# Mutations in an antibody Fv modelled against a Streptomyces AraC family regulator

The starting design was an antibody Fv directed at an AraC family transcriptional regulator from an unclassified Streptomyces, possibly a single domain of that protein. All structures and binding outcomes were predicted, and none was measured. Residues were numbered sequentially along each chain.

Target: MSKPIVVHHASSEPGRRVTCLRYGRDDFLGTAFSDHDLVVILEGAGWIDPDRIIDDPTRIEWRGGRAHLWQAT

Starting design: VH: QVQLVQSGAEVKKPGSSVKVSCKASGYTFTNYDIHWVRQAPGQGLEWMGVIDPEDGDTDYNQRFKGRVTITADESTSTAYMELSSLRSEDTAVYYCARIRTFKLTLDYWGQGTLVTVSS VL: DIVMTQTPLSLSVTPGQPASISCRSSRSLVTEYGDTFLHWYLQKPGQSPQLLIYKVSNRFIGVPDRFSGSGSGTDFTLKISRVEAEDVGVYYCSQALELPFTFGQGTKLEIK

Co-folded model of the target and the binder:
């Protein structure tokens, strides 16, 4: 699996932080406020076909919040 | 279901090389990294290296630098670990294991391959 | 490399009695985002290692609830509330915070 993606929970700060998980490291890719922002971040970071990645549970993990929900809780 | 089946035991002389295979089934091979861990008789576990079968990217334990080569053949869903310049202290059981990507756990292990290095 | 240290290295337990294994890491295993990549494996006699507990305290599927993990930072504990005959083997703690993954020396659990 190349470059697994983590979308972190939106806590007190607006948006959800997006990282690439590398064996205990989370390399920061950007902060997304929508699915569109997430796709743009992944395209800019060099991922191929990010629209398919964001719904593939083997390639992306949505932590602490529901997938595709962007409001802080 | 998920299964990792390794090649059989080998007896080798010092200075030679060994190549152990690990055939994966029950999942999409390129979706998960394959790790290699060895265990000398009566001893603990020692991590050797990892391969990403999607792009062939590897990382090796520096203790083995220059002697370990890990490869993968996507068409056969098989990973390989080759250890060169064998010494008697390389006598061990060699395991392949699949990573659970987001938990970073080795959740499925091969049955192990005993490699014996003796004169 | 992160050094993992287990105590004790050997443990002999009467069936039905509790057991406790300590694991210490040379550095904190907590990521910037709060994940702790400390795992426990069991290697039964003649078998490959099998995952027991992941990320400190989460039991892997099929693992009985008499097994529990706890700890934080650099100090971790595996407990078995009531040891059974099937629990014999060698227990390893492991860190997956960084490569190389490293393991404790192992704790051999025996029934007396």

VH CDR-H1 and CDR-H2 met the target's N-terminus, while CDR-H3 lay against target Pro4, Val6 and Arg59 to Glu61. Both VH and VL gathered around target Tyr23, and VL CDR-L1 reached target His8, Arg17, Thr19, Asp26 and Arg63. This design was the first baseline, the design against which a candidate was compared.

## 1. VH glutamate 54 to tyrosine

VH Glu54, in CDR-H2, formed a salt bridge with target Arg59 and a hydrogen bond to the target Ser2 backbone. The predicted affinity conferred by tyrosine trailed that of the baseline. The ring rested on target Met1 and Ser2, and VH Asp52 and Asp57 paired with target Lys3, but these gains apparently did not offset the lost polar contacts.

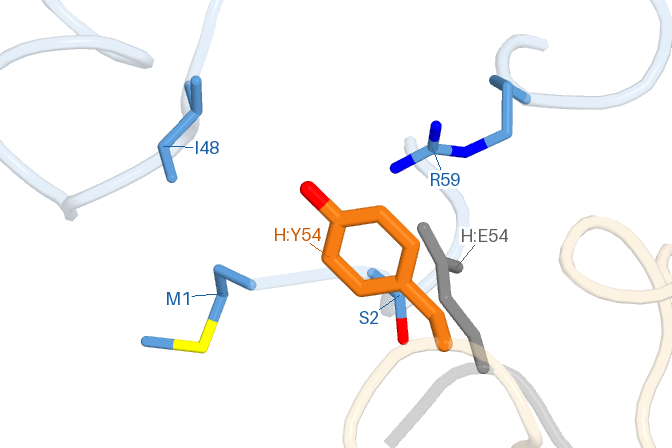
VH Glu54 to tyrosine with target Met1, Ser2, Ile48 and Arg59, showing the old side chain in gray, the new in orange and the target in blue. The close-ups each come from a single predicted structure, whose polar contacts are dashed; only those that persist from model to model count as bonds in the text.

## 2. VH threonine 30 to valine

VH Thr30, in CDR-H1, only grazed target Met1. Set against the baseline, the valine variant was indistinguishable in predicted binding. Val30 made a backbone-to-backbone hydrogen bond with target Met1, suggesting that the threonine hydroxyl mattered little.

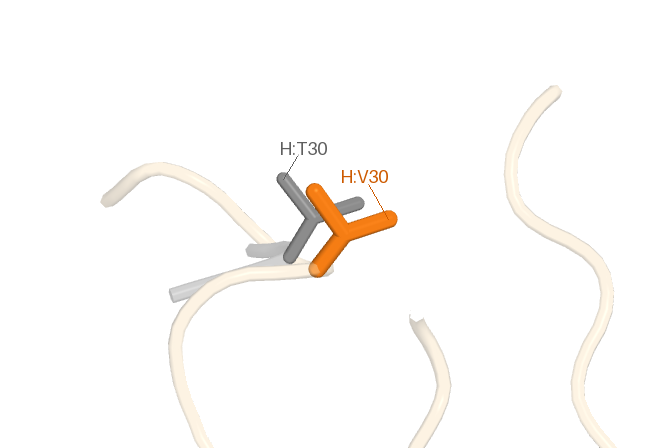
VH Thr30 to valine, with no target residue near enough to draw.

## 3. VH phenylalanine 102 to leucine

VH Phe102, in CDR-H3, packed against target Pro4, Val6, Arg59, Ile60 and Glu61. Leucine was expected to leave the Fv less able to bind. The variant could not be placed reliably, but a smaller, branched side chain may have covered this patch less well than a flat ring.

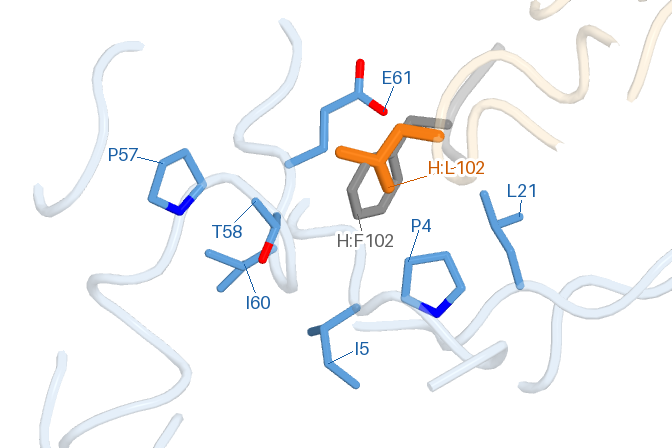
VH Phe102 to leucine with target Pro4, Ile5, Leu21, Pro57, Thr58, Ile60 and Glu61.

## 4. VH threonine 101 to leucine

VH Thr101, in CDR-H3, rested on target Pro4. The computed outcome for leucine was negative for binding. The pose was uncertain, so crowding by the larger side chain remained only a possible explanation.

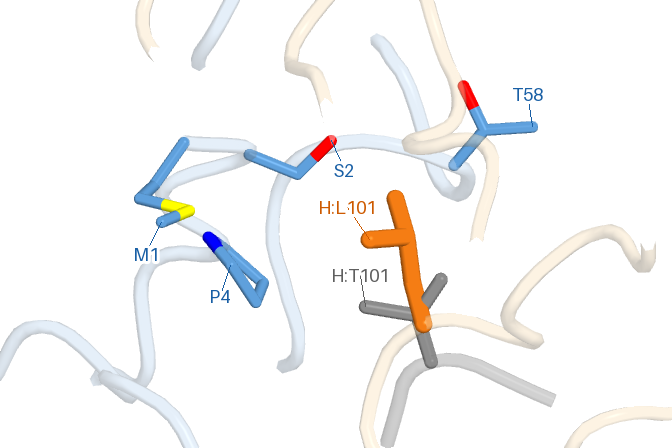
VH Thr101 to leucine with target Met1, Ser2, Pro4 and Thr58.

## 5. VL aspartate 35 to phenylalanine

VL Asp35, in CDR-L1, formed a salt bridge with target Arg63 but also sat near the like-charged target Asp26. With phenylalanine, modelled affinity fell below the baseline's. The ring packed on target Arg63, while VH Lys103 lost its salt bridge with target Glu61 and VH Phe102 left target Arg59. A bulky, uncharged group here may have unsettled CDR-H3.

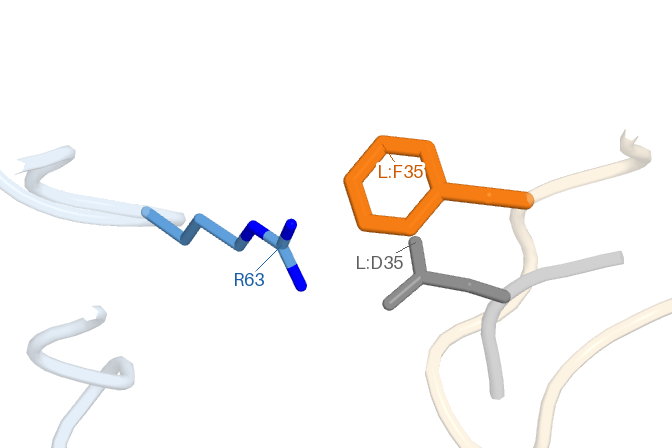
VL Asp35 to phenylalanine with target Arg63.

## 6. VL leucine 99 to phenylalanine

VL Leu99, in CDR-L3, lay against target Tyr23. Compared with the baseline, the phenylalanine variant showed inferior predicted binding. It packed on the same tyrosine, so the contacts did not explain the decline.

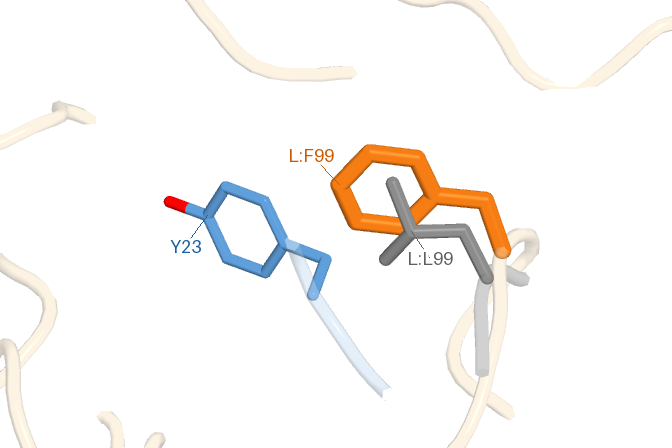
VL Leu99 to phenylalanine with target Tyr23.

## 7. VH asparagine 31 to aspartate

VH Asn31, in CDR-H1, packed on target Met1. Aspartate was predicted to leave the Fv about as able to bind as before. It merely brushed target Thr58, while VH Asp57 paired with target Lys3 and VH Asp52 lost a hydrogen bond to the target Ser2 backbone. These changes may have balanced out.

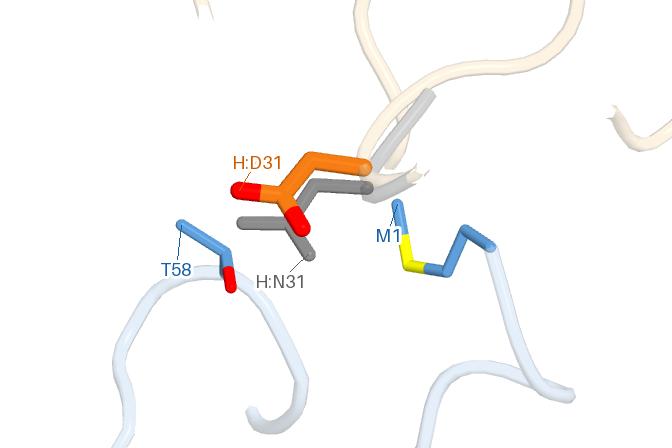
VH Asn31 to aspartate with target Met1 and Thr58.

## 8. VH aspartate 33 to tyrosine

VH Asp33, in CDR-H1, hydrogen-bonded to target Tyr23 and the target Met1 backbone. Computed against the baseline, tyrosine was unfavorable for binding. No dependable pose emerged, though the ring may have been too large for a site that held a short polar group.

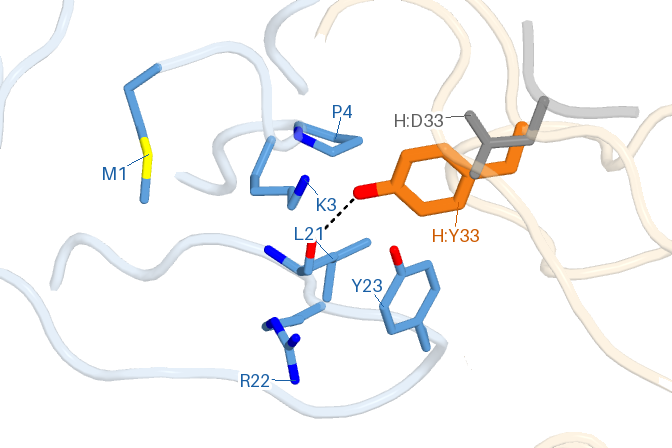
VH Asp33 to tyrosine with target Met1, Lys3, Pro4, Leu21, Arg22 and Tyr23.

## 9. VL aspartate 35 to glutamate

VL Asp35 lay between the opposite charges of target Arg63 and Asp26. The predicted affinity conferred by glutamate exceeded that of the baseline, and this candidate became the new baseline. Glu35 packed on target Arg63 without a salt bridge, and VH Asp59 paired with target Arg25. The longer side chain may have eased repulsion from target Asp26 while, unlike phenylalanine, sparing the CDR-H3 contacts.

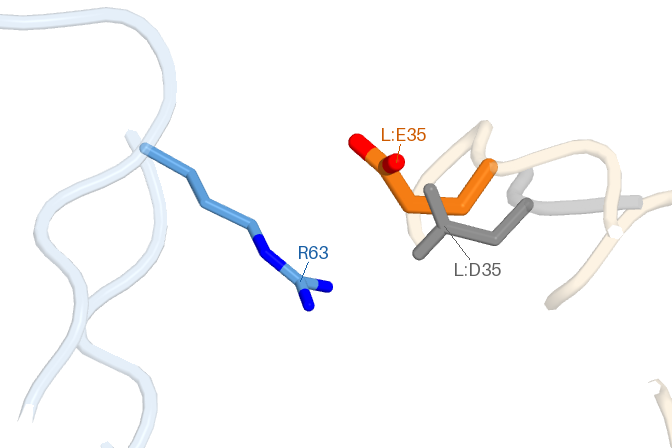
VL Asp35 to glutamate with target Arg63.

## 10. VH isoleucine 99 to valine

VH Ile99, at the base of CDR-H3, made only glancing contact with target Tyr23. The valine variant proved inferior to the baseline in modelled binding. Its own contact was similar, but VH Asp59 lost target Arg25 and VH Phe102 lost a backbone hydrogen bond to target Arg63. Isoleucine may therefore have supported the surrounding loops.

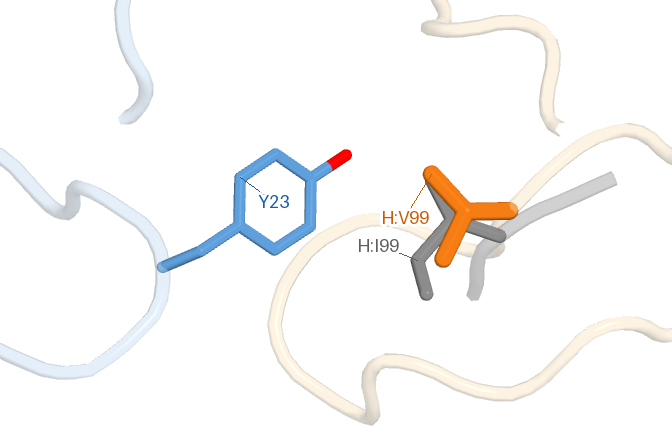
VH Ile99 to valine with target Tyr23.

## 11. VH isoleucine 99 to tryptophan

The same isoleucine, at the edge of target Tyr23, was changed to tryptophan. This was expected to leave the Fv far less able to bind. Trp99 packed on target Tyr23, but the pose shifted: VH Leu104 left that tyrosine, VL Glu35 left target Arg63, and VH Asp59 left target Arg25. Together with the valine result, this suggested a narrow tolerance for size.

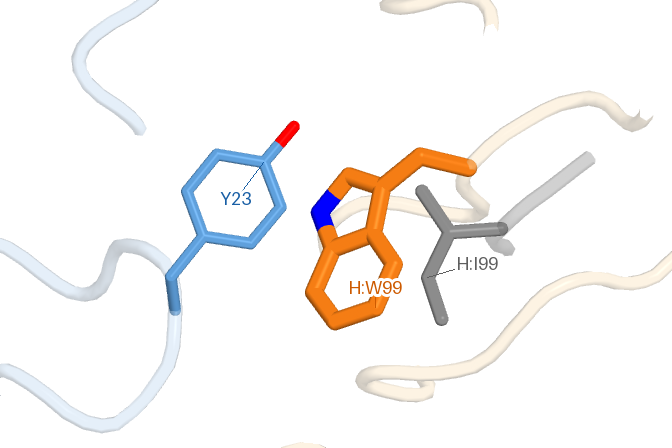
VH Ile99 to tryptophan with target Tyr23.

## 12. VL alanine 96 to tryptophan

VL Ala96, in CDR-L3, had no consistent contact with the target. The computed outcome for tryptophan was positive for binding, and the mutation joined the baseline. Trp96 had no stable target contact either. VH Glu54 gained a hydrogen bond to target Ser2, while VH Asp59 lost target Arg25 and VL Leu97 lost a backbone hydrogen bond with target Gly24. The benefit was presumably indirect, as the contacts did not account for it.

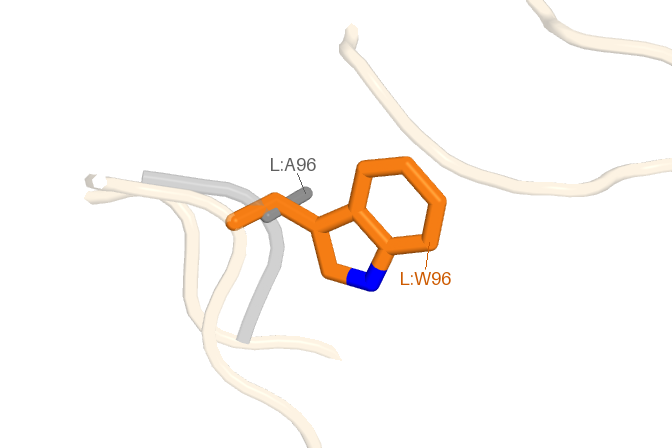
VL Ala96 to tryptophan, with no target residue near enough to draw.

## 13. VH phenylalanine 102 to aspartate

VH Phe102 now covered target Pro4, Val6 and Thr58 to Glu61, with a backbone hydrogen bond to target Arg63. Predicted affinity with aspartate trailed the baseline's by a wide margin. The variant had no reliable pose. Like leucine, aspartate lacked the ring, and its charge probably suited neither the nonpolar residues nor target Glu61.

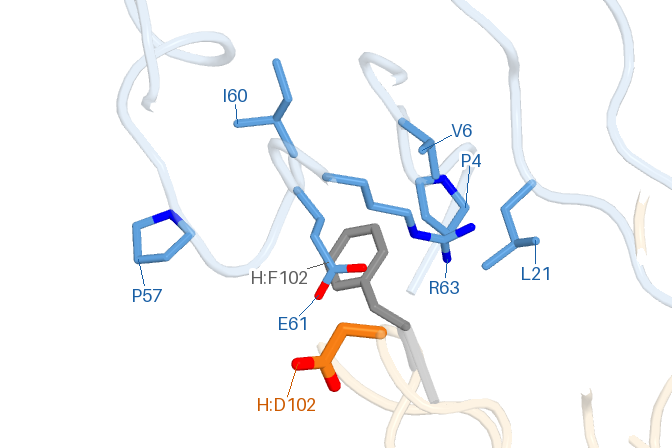
VH Phe102 to aspartate, overlaid on the earlier pose, with target Pro4, Val6, Leu21, Pro57, Ile60, Glu61 and Arg63.

## 14. VH leucine 104 to asparagine

VH Leu104, in CDR-H3, packed on target Leu21 and Tyr23. Set against the baseline, the asparagine variant was superior in predicted binding and was carried forward. Asn104 lay on target Gly24. Target Tyr23 gave up its hydrogen bonds with VH Asp33 and His35 for new ones with VH Asp57, which also paired with target Arg22. Removing the leucine may have let this target loop settle against CDR-H2.

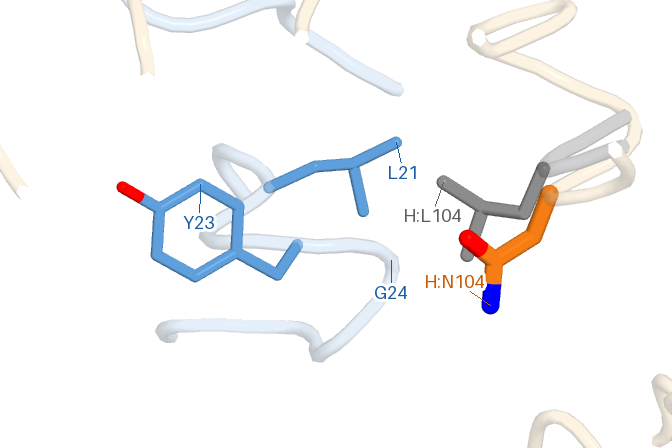
VH Leu104 to asparagine with target Leu21, Tyr23 and Gly24.

## 15. VL tyrosine 33 to arginine

VL Tyr33, in CDR-L1, spanned target His8, Arg17, Thr19 and Asp26. Arginine was predicted to leave the Fv much less able to bind. It formed a salt bridge with target Asp26 but approached the like-charged target Arg63, and VH Asp57 lost its hydrogen bonds to target Tyr23. Lost ring packing and repulsion probably outweighed the new ion pair.

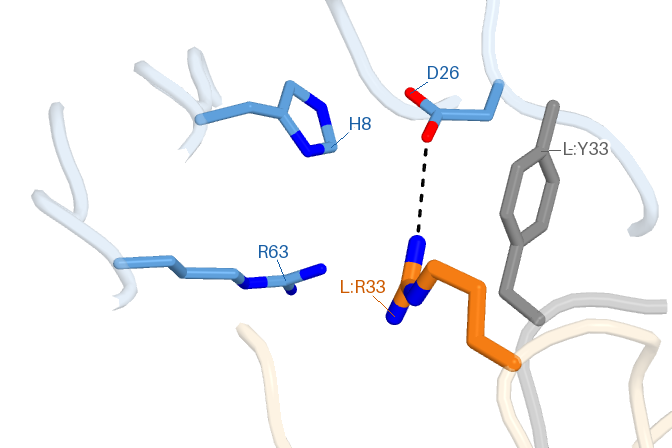
VL Tyr33 to arginine, with the earlier binder overlaid on the new pose, beside target His8, Asp26 and Arg63.

## Final design and preferences of the target

The best design was candidate 14, combining VL aspartate 35 to glutamate, VL alanine 96 to tryptophan and VH leucine 104 to asparagine. Its predicted binding was far better than that of the starting design, with moderate confidence in the modelled interface.

Final design: VH: QVQLVQSGAEVKKPGSSVKVSCKASGYTFTNYDIHWVRQAPGQGLEWMGVIDPEDGDTDYNQRFKGRVTITADESTSTAYMELSSLRSEDTAVYYCARIRTFKNTLDYWGQGTLVTVSS VL: DIVMTQTPLSLSVTPGQPASISCRSSRSLVTEYGETFLHWYLQKPGQSPQLLIYKVSNRFIGVPDRFSGSGSGTDFTLKISRVEAEDVGVYYCSQWLELPFTFGQGTKLEIK

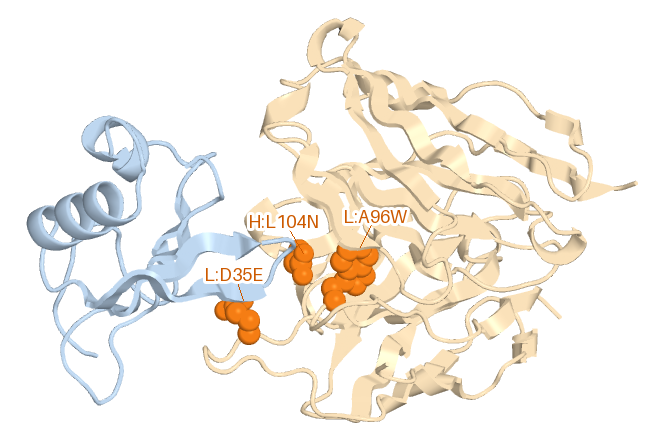
The final complex, with the target in pale blue, the binder in pale orange and the mutated side chains as orange spheres.

The predictions favored aromatic rings at VH 102, over target Pro4, Val6, Leu21, Ile60 and Glu61, and at VL 33, over target His8, Arg17, Thr19 and Asp26. Acidic residues at VH 52, 55, 57 and 59 complemented target Lys3 and Arg22, and VH Lys103 paired with target Glu61, although these positions were not varied. Target Tyr23 lay against VH Asp33 and CDR-H2. Glutamate was preferred at VL 35 and VH 54, asparagine at VH 104, isoleucine at VH 99 and tryptophan at VL 96, while VH 30 and 31 tolerated conservative changes.

The predictions disfavored replacing the ring at VH 102 or VL 33, especially with a charge, shortening VH 99, and adding bulk at VH 33, 54, 99 or 101 or at VL 35 or 99.